The starting design was a 66-residue minibinder against a DUF3828 domain-containing protein from the Chryseobacterium group. Two of its helices and their connecting loop lay across the target's strands and neighbouring helices and loops. Structures and binding outcomes alike were computed, and nothing was measured.

Target sequence: MKILFYLILLLSIFSCNRQTKNIEQKGIDDTFLNIVDSTLIDRRTYIGFDYSKKQIDSIRKDTISRIVAIRNEMTGIHEYDLKEIPTKFKISDDLISRINAEKYNSQKYKFKDLSTLPFEESFDNWANKYKTFSGVLEFSHIYFDGNLNNGVLTVTYSCNIRCSVTYLVYILKDENKWKIKKVQKIGIS

Starting binder: QTIEEEIEELKDQLRFLMYLREEEEDDGDNESFDKMIDEQLEEVLKQLDELAKKNGMSFFFFRFFR

Modelled complex:
Amino acid sequence: MKILFYLILLLSIFSCNRQTKNIEQKGIDDTFLNIVDSTLIDRRTYIGFDYSKKQIDSIRKDTISRIVAIRNEMTGIHEYDLKEIPTKFKISDDLISRINAEKYNSQKYKFKDLSTLPFEESFDNWANKYKTFSGVLEFSHIYFDGNLNNGVLTVTYSCNIRCSVTYLVYILKDENKWKIKKVQKIGIS
Amino acid sequence: QTIEEEIEELKDQLRFLMYLREEEEDDGDNESFDKMIDEQLEEVLKQLDELAKKNGMSFFFFRFFR
Repeated sequence: MKILFYLILLLSIFSCNRQTKNIEQKGIDDTFLNIVDSTLIDRRTYIGFDYSKKQIDSIRKDTISRIVAIRNEMTGIHEYDLKEIPTKFKISDDLISRINAEKYNSQKYKFKDLSTLPFEESFDNWANKYKTFSGVLEFSHIYFDGNLNNGVLTVTYSCNIRCSVTYLVYILKDENKWKIKKVQKIGIS
Repeated sequence: QTIEEEIEELKDQLRFLMYLREEEEDDGDNESFDKMIDEQLEEVLKQLDELAKKNGMSFFFFRFFR
């Protein structure tokens, strides 16, 4: 009797954690690596702005894992960026609290939570510690259209205090998976 | 922040803006973003020039980033 009760409790715990119904989490899970592919700039390519195209292509082709810092908190789309977005897109009622970026680690990317970086150190200090440090990515919450077939978010790449670009990323639901539809640069700072 | 540190930040910003400008030439028409790049390039070059004049420094970095 007692053993059966504990087994039932254990199964209930696993069942509660097996499935997410959160549309934002699904959208992130399906698109995160492709968004990184589309928005990340390899810091080595712009430091060498006087490099030949052949040298830049060689850097892009290497197999060295990129170290990417991710801000784990998501924010609403900033007010000045909202004017770039069709009004049919609305913030979800059921937001995820954070991105768990390390679950997306791959041969190409090693993600770090931005909160683990010493906040008093410069990006240059991080670049010296990690030769392939590529920068910081910050994600907004996903805003969805009324039929939940399209989404949009902002992604900001930062390489230094004076060095960032903001993208609009449109996603489309295709055969029960979210895919990138369009990436557009909308701001720099 | 030291003068040397400020100059290095501005040089890094300049490198980044020049990279973005080249990428936009490949990426097609985004006139609003292109204008943002050009405006920030002008401002960064102005700040570097002002720092060089105030500190008696060579303008050789303008030659590198022309």

On the binder's first helix, Phe16 sat among target Ile41, Tyr46, Tyr157 and Val165. The loop paired acidic side chains with target Lys185, and the second helix covered the strand around target Ile188. This design was the first running best.

## Variant 1

The binder received arginine in place of Glu9, tyrosine in place of Phe16 and leucine in place of Phe33. What these swaps did to predicted binding was weaken it sharply. No reliable pose emerged. Arginine put a like charge where Glu9 had paired with target Arg162, while both phenylalanines had filled largely hydrophobic sites.

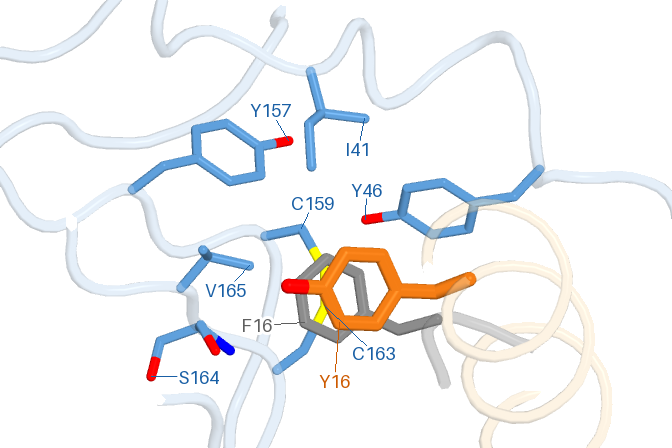
Tyrosine (orange) in place of Phe16 (gray), with target residues in blue, including Ile41, Tyr46 and Val165. Here and below, any dashes link polar atoms that lie close in one sampled model; some don't hold up in repeat predictions, and the text doesn't count them.

## Variant 2

Glutamine in place of Glu9, aspartate in place of Phe16 and phenylalanine in place of Tyr19 greatly weakened modelled binding. The first helix's new contacts were unknown, since docking was uncertain. Burying aspartate's charge in Phe16's greasy site would plausibly be costly.

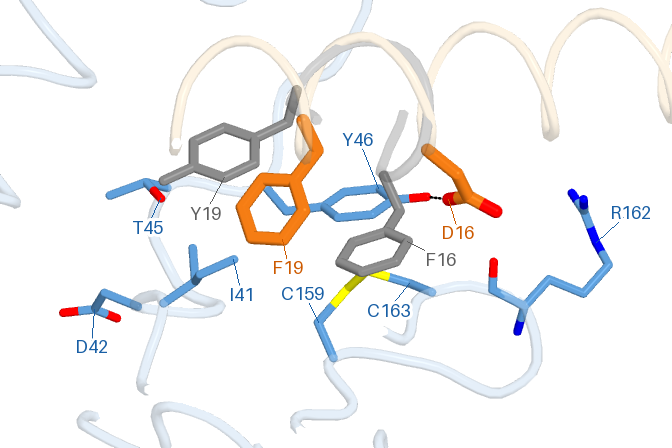
Phenylalanine in place of Tyr19 and aspartate in place of Phe16, near target Ile41, Tyr46 and Cys163.

## Variant 3

With alanine in place of Asp12, methionine in place of Phe33, valine in place of Met36 and phenylalanine in place of Ile37, predicted affinity decreased steeply. The binder found no dependable position. The latter three residues had all touched target Ile188, so reshaping them together may have spoiled the second helix's fit.

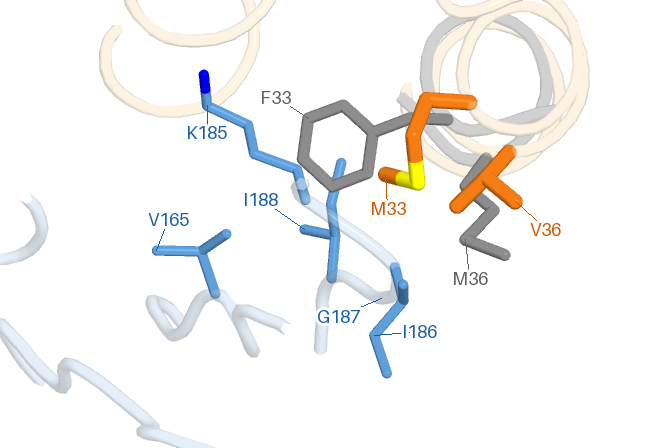
Methionine in place of Phe33 and valine in place of Met36, beside target Val165 and Lys185 through Ile188.

## Variant 4

Arginine in place of Glu8, arginine in place of Asp12 and tyrosine in place of Glu23, all on the first helix, helped predicted binding. Asp12 had faced the like charge of target Asp124; Arg12 formed a salt bridge with it, though near target Arg43. Tyr23 traded a salt bridge to target Lys185 for packing against Lys53 and Ile56 and a backbone hydrogen bond to Arg60. Binder Asp26 now paired with that Lys185, while Arg8 made no lasting contact. This became the running best.

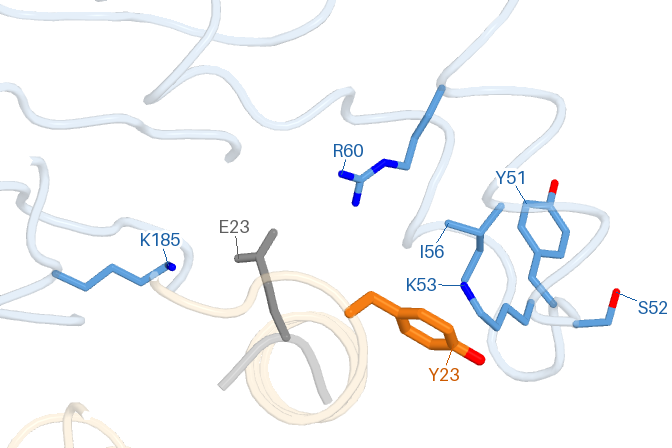
Tyrosine in place of Glu23, among target Lys53, Ile56, Arg60 and Lys185.

## Variant 5

Next came asparagine in place of Glu9, leucine in place of Arg15, phenylalanine in place of Asp26 and leucine in place of Met36. Their computed effect was to weaken binding. Leu15 still touched target Phe49 but lost the hydrogen bond to Gly48's backbone. Phe26 could not keep the salt bridge to target Lys185, and Leu36 lost target Ile186. The running best stood.

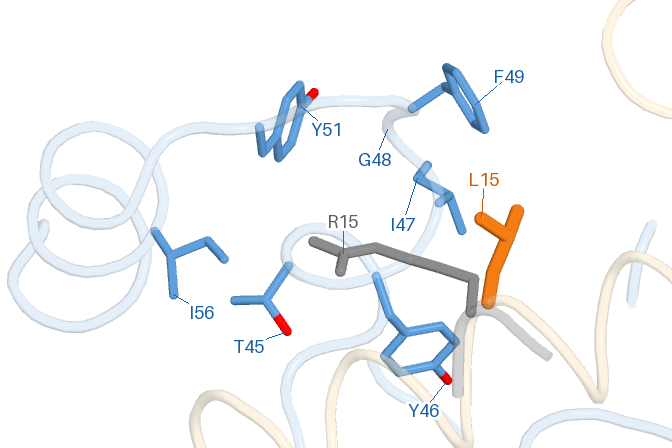
Leucine in place of Arg15, beside target Gly48 and Phe49.

## Variant 6

Tryptophan in place of Gln13, valine in place of Tyr23, phenylalanine in place of Met36 and methionine in place of Gln40 weakened predicted binding severely. No trustworthy complex formed. Bulky rings may have crowded target Arg162 and Ile186, while valine lacked tyrosine's reach.

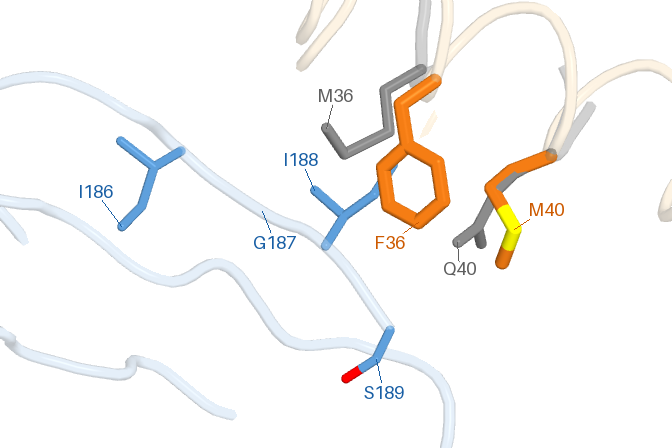
Phenylalanine in place of Met36 and methionine in place of Gln40, along target Ile186 through Ser189.

## Variant 7

With methionine in place of Lys11, lysine in place of Ser32, methionine in place of Gln40 and glutamate in place of Gln47, modelled affinity increased. The second helix gained salt bridges from Lys32 to target Glu84 and from Glu47 to target Arg162. Met40 rested on target Ile188 as glutamine had, perhaps a better hydrophobic match, and Met11 had no persistent partner. All four were carried forward.

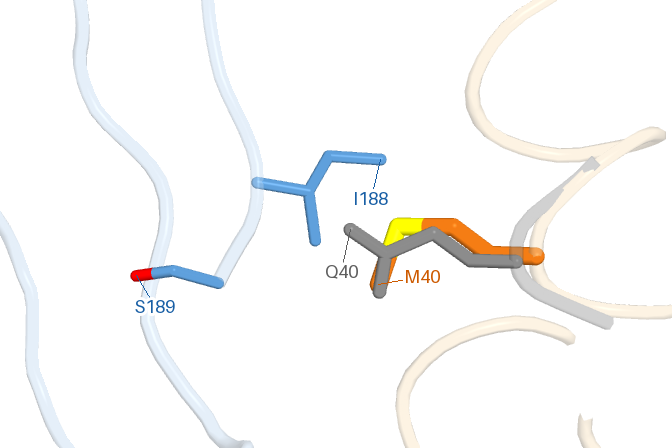
Methionine in place of Gln40, beside target Ile188 and Ser189.

## Variant 8

Alanine in place of Phe16, tyrosine in place of Asn30 and aspartate in place of Phe33 hurt predicted binding badly. The pose was unresolved. Both large hydrophobic anchors were gone, and the loop's Asn30, which had hydrogen-bonded to target Lys185's backbone, had changed too.

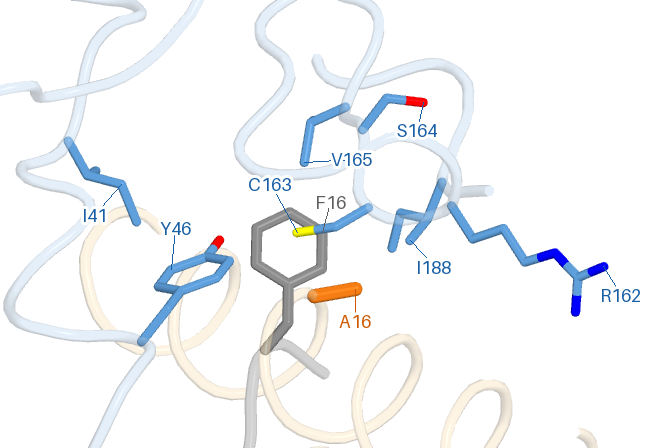
Alanine in place of Phe16, among target Ile41, Tyr46, Val165 and Ile188.

## Variant 9

What alanine in place of Leu17, isoleucine in place of Leu20 and glutamate in place of Asp27 did to computed binding was strengthen it. On the first helix, Ala17 largely withdrew from target Ile188, while Ile20 settled against Ile188 and Lys185, which leucine had only grazed. Binder Phe16 also reached that isoleucine, suggesting closer packing. Glu27 stayed free of the target, and target Arg162 switched partners from binder Glu47 to Glu9. This became the running best.

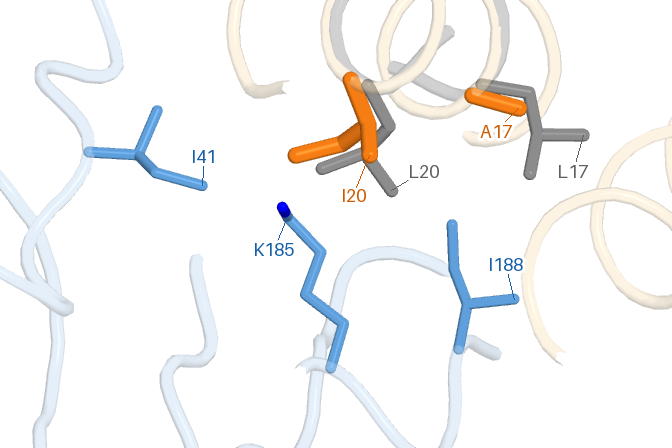
Isoleucine in place of Leu20 and alanine in place of Leu17, near target Ile41, Lys185 and Ile188.

## Variant 10

Leucine in place of Gln13, asparagine in place of Phe16 and alanine in place of Phe33 drastically weakened predicted binding. No credible arrangement appeared. Leucine's side chain could not supply Gln13's hydrogen bond to target Arg162, and both aromatic anchors had shrunk.

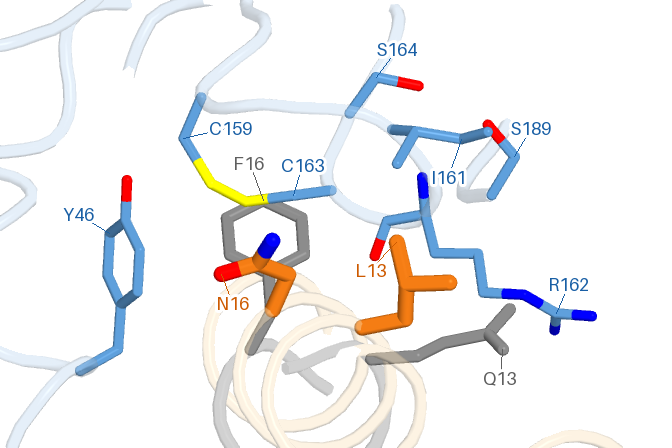
Asparagine in place of Phe16 and leucine in place of Gln13, overlaid on the earlier pose near target Tyr46, Arg162 and Cys163.

## Variant 11

With glutamine in place of Tyr23, serine in place of Asp29 and isoleucine in place of Leu41, expected affinity decreased. Gln23 left target Lys53 and Ile56 and merely brushed Lys185. The other two binder positions made no regular contact before or after, pointing toward the lost ring without isolating it.

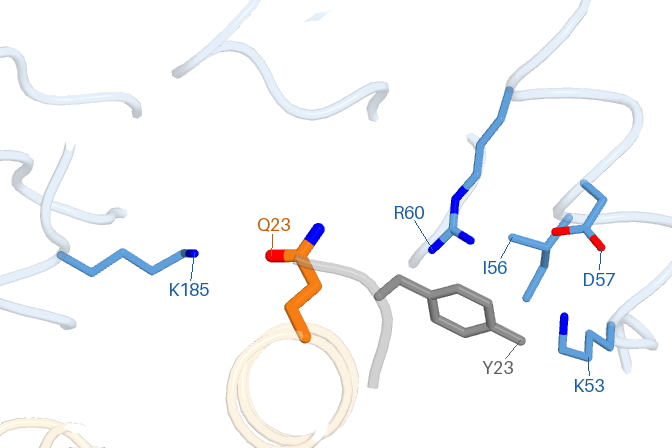
Glutamine in place of Tyr23, near target Lys53, Ile56 and Lys185.

## Variant 12

Asparagine in place of Arg12, isoleucine in place of Arg15 and tryptophan in place of Asp26 hurt modelled binding heavily. Arg12 had lain along target Cys159, Asn160 and Cys163 and hydrogen-bonded to Ile161's backbone; the shorter asparagine scarcely reached Asn160. Ile15 kept target Phe49, but Trp26 lost both the salt bridge and the hydrogen bond to target Lys185.

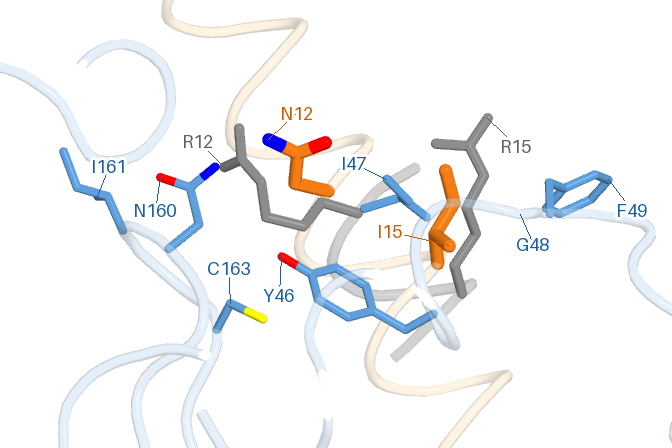
Asparagine in place of Arg12 and isoleucine in place of Arg15, near target Phe49, Asn160 and Ile161.

## Variant 13

This variant combined valine in place of Phe16, leucine in place of Tyr19, tryptophan in place of Asp26 and tyrosine in place of Met36. The predicted effect was to weaken binding greatly. Its placement was uncertain. Smaller aliphatic groups may have underfilled the surface around target Ile41 and Tyr46, and leucine lacked Tyr19's capacity to hydrogen-bond with target Arg60.

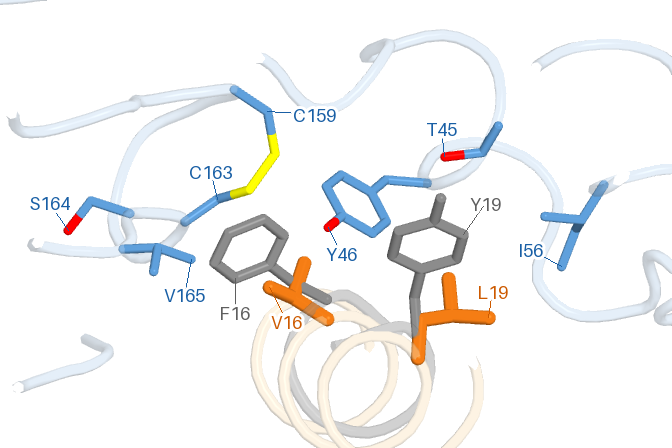
Valine in place of Phe16 and leucine in place of Tyr19, near target Thr45, Tyr46 and Val165.

## Variant 14

Leucine in place of Met11, methionine in place of Arg15 and histidine in place of Tyr23 weakened computed binding. Positions 11 and 15 both kept the contact they had by then with target Phe49. His23 lost target Lys53 and Ile56, suggesting that a smaller, more polar ring could not substitute.

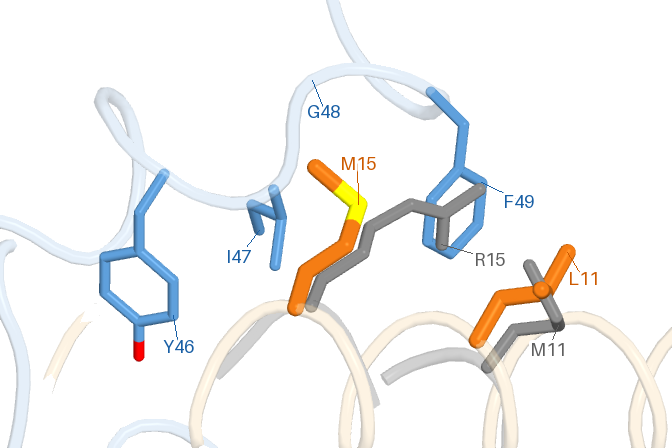
Methionine in place of Arg15 and leucine in place of Met11, beside target Ile47 and Phe49.

## Variant 15

With valine in place of Arg12, valine in place of Asn30, isoleucine in place of Met40 and serine in place of Glu47, predicted affinity fell sharply. Val12 only skimmed the target loop that arginine had gripped. Val30 lost the hydrogen bond to target Lys185, and Ile40 lost target Ile188 and Ser189, perhaps for lack of reach.

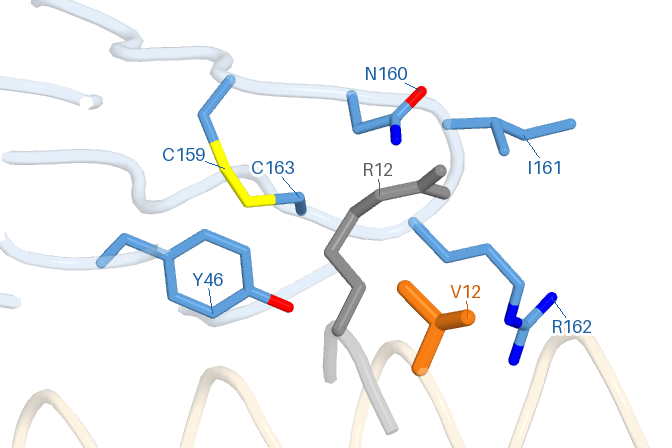
Valine in place of Arg12, beside target Tyr46 and Cys159 through Cys163.

## Variant 16

Lysine in place of Met11, glutamate in place of Tyr23 and arginine in place of Asp26 hurt predicted binding. Lys11 drew away from target Phe49. Glu23 regained its salt bridge to target Lys185 but gave up tyrosine's packing, and Arg26 left that lysine to sit near the like charge of target Arg60.

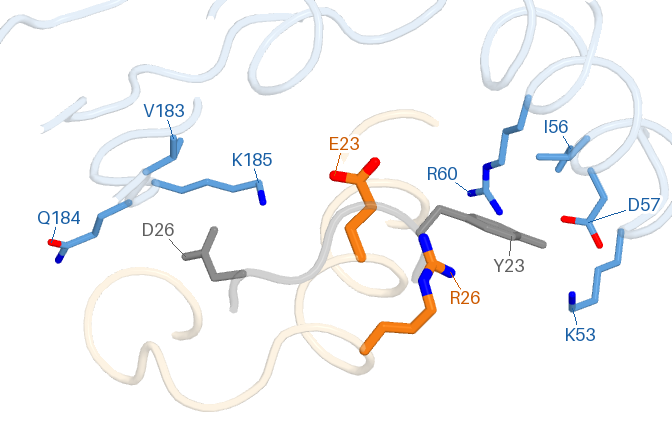
Glutamate in place of Tyr23 and arginine in place of Asp26, near target Lys53, Arg60 and Lys185.

## Variant 17

What arginine in place of Tyr19, glutamate in place of Asp26 and histidine in place of Lys32 did to modelled binding was weaken it greatly. Arg19 hydrogen-bonded to target Thr45's backbone and touched Tyr46 and Ile56, but lost Ile41 and Arg60. His32 dropped the salt bridge to target Glu84. Glu26 lost target Lys185 despite keeping its charge, hinting that length mattered too.

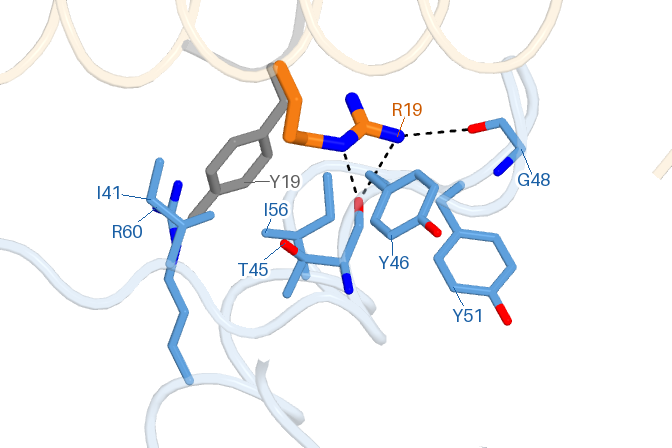
Arginine in place of Tyr19, among target Thr45, Tyr46, Ile56 and Arg60.

## What the predictions favored

Variant 9 was the overall best, carrying the swaps of variants 4, 7 and 9. It had a confident modelled interface and far stronger predicted binding than the start.

Final binder: QTIEEEIRELMRQLRFAMYIREYEEDEGDNEKFDKMIDEMLEEVLKELDELAKKNGMSFFFFRFFR

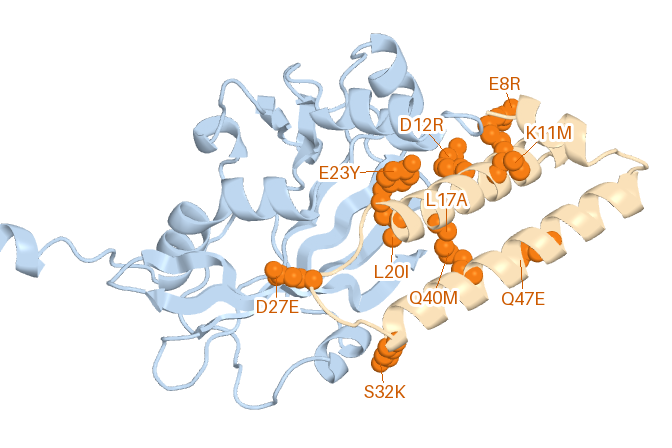
The final complex, with the target pale blue, the binder pale orange and side chains that differ from the start as orange spheres.

Because swaps always came in groups, individual preferences remained inferences. The predictions favored phenylalanine at binder positions 16 and 33, covering the hydrophobic surface around target Tyr46, Val165 and Ile188; every variant altering either lost a reliable pose. Ile20, Met36, Ile37 and Met40 extended that packing, and Tyr19 and Tyr23 supplied large rings against the target's helices.

Around this core, the models preferred a long arginine at position 12, Glu9 and Gln13 facing target Arg162, Asp26 and Asn30 holding target Lys185, and Lys32 opposite target Glu84. They disfavored shrinking or charging the aromatic anchors, shortening position 12, and replacing Asp26, even with another acid.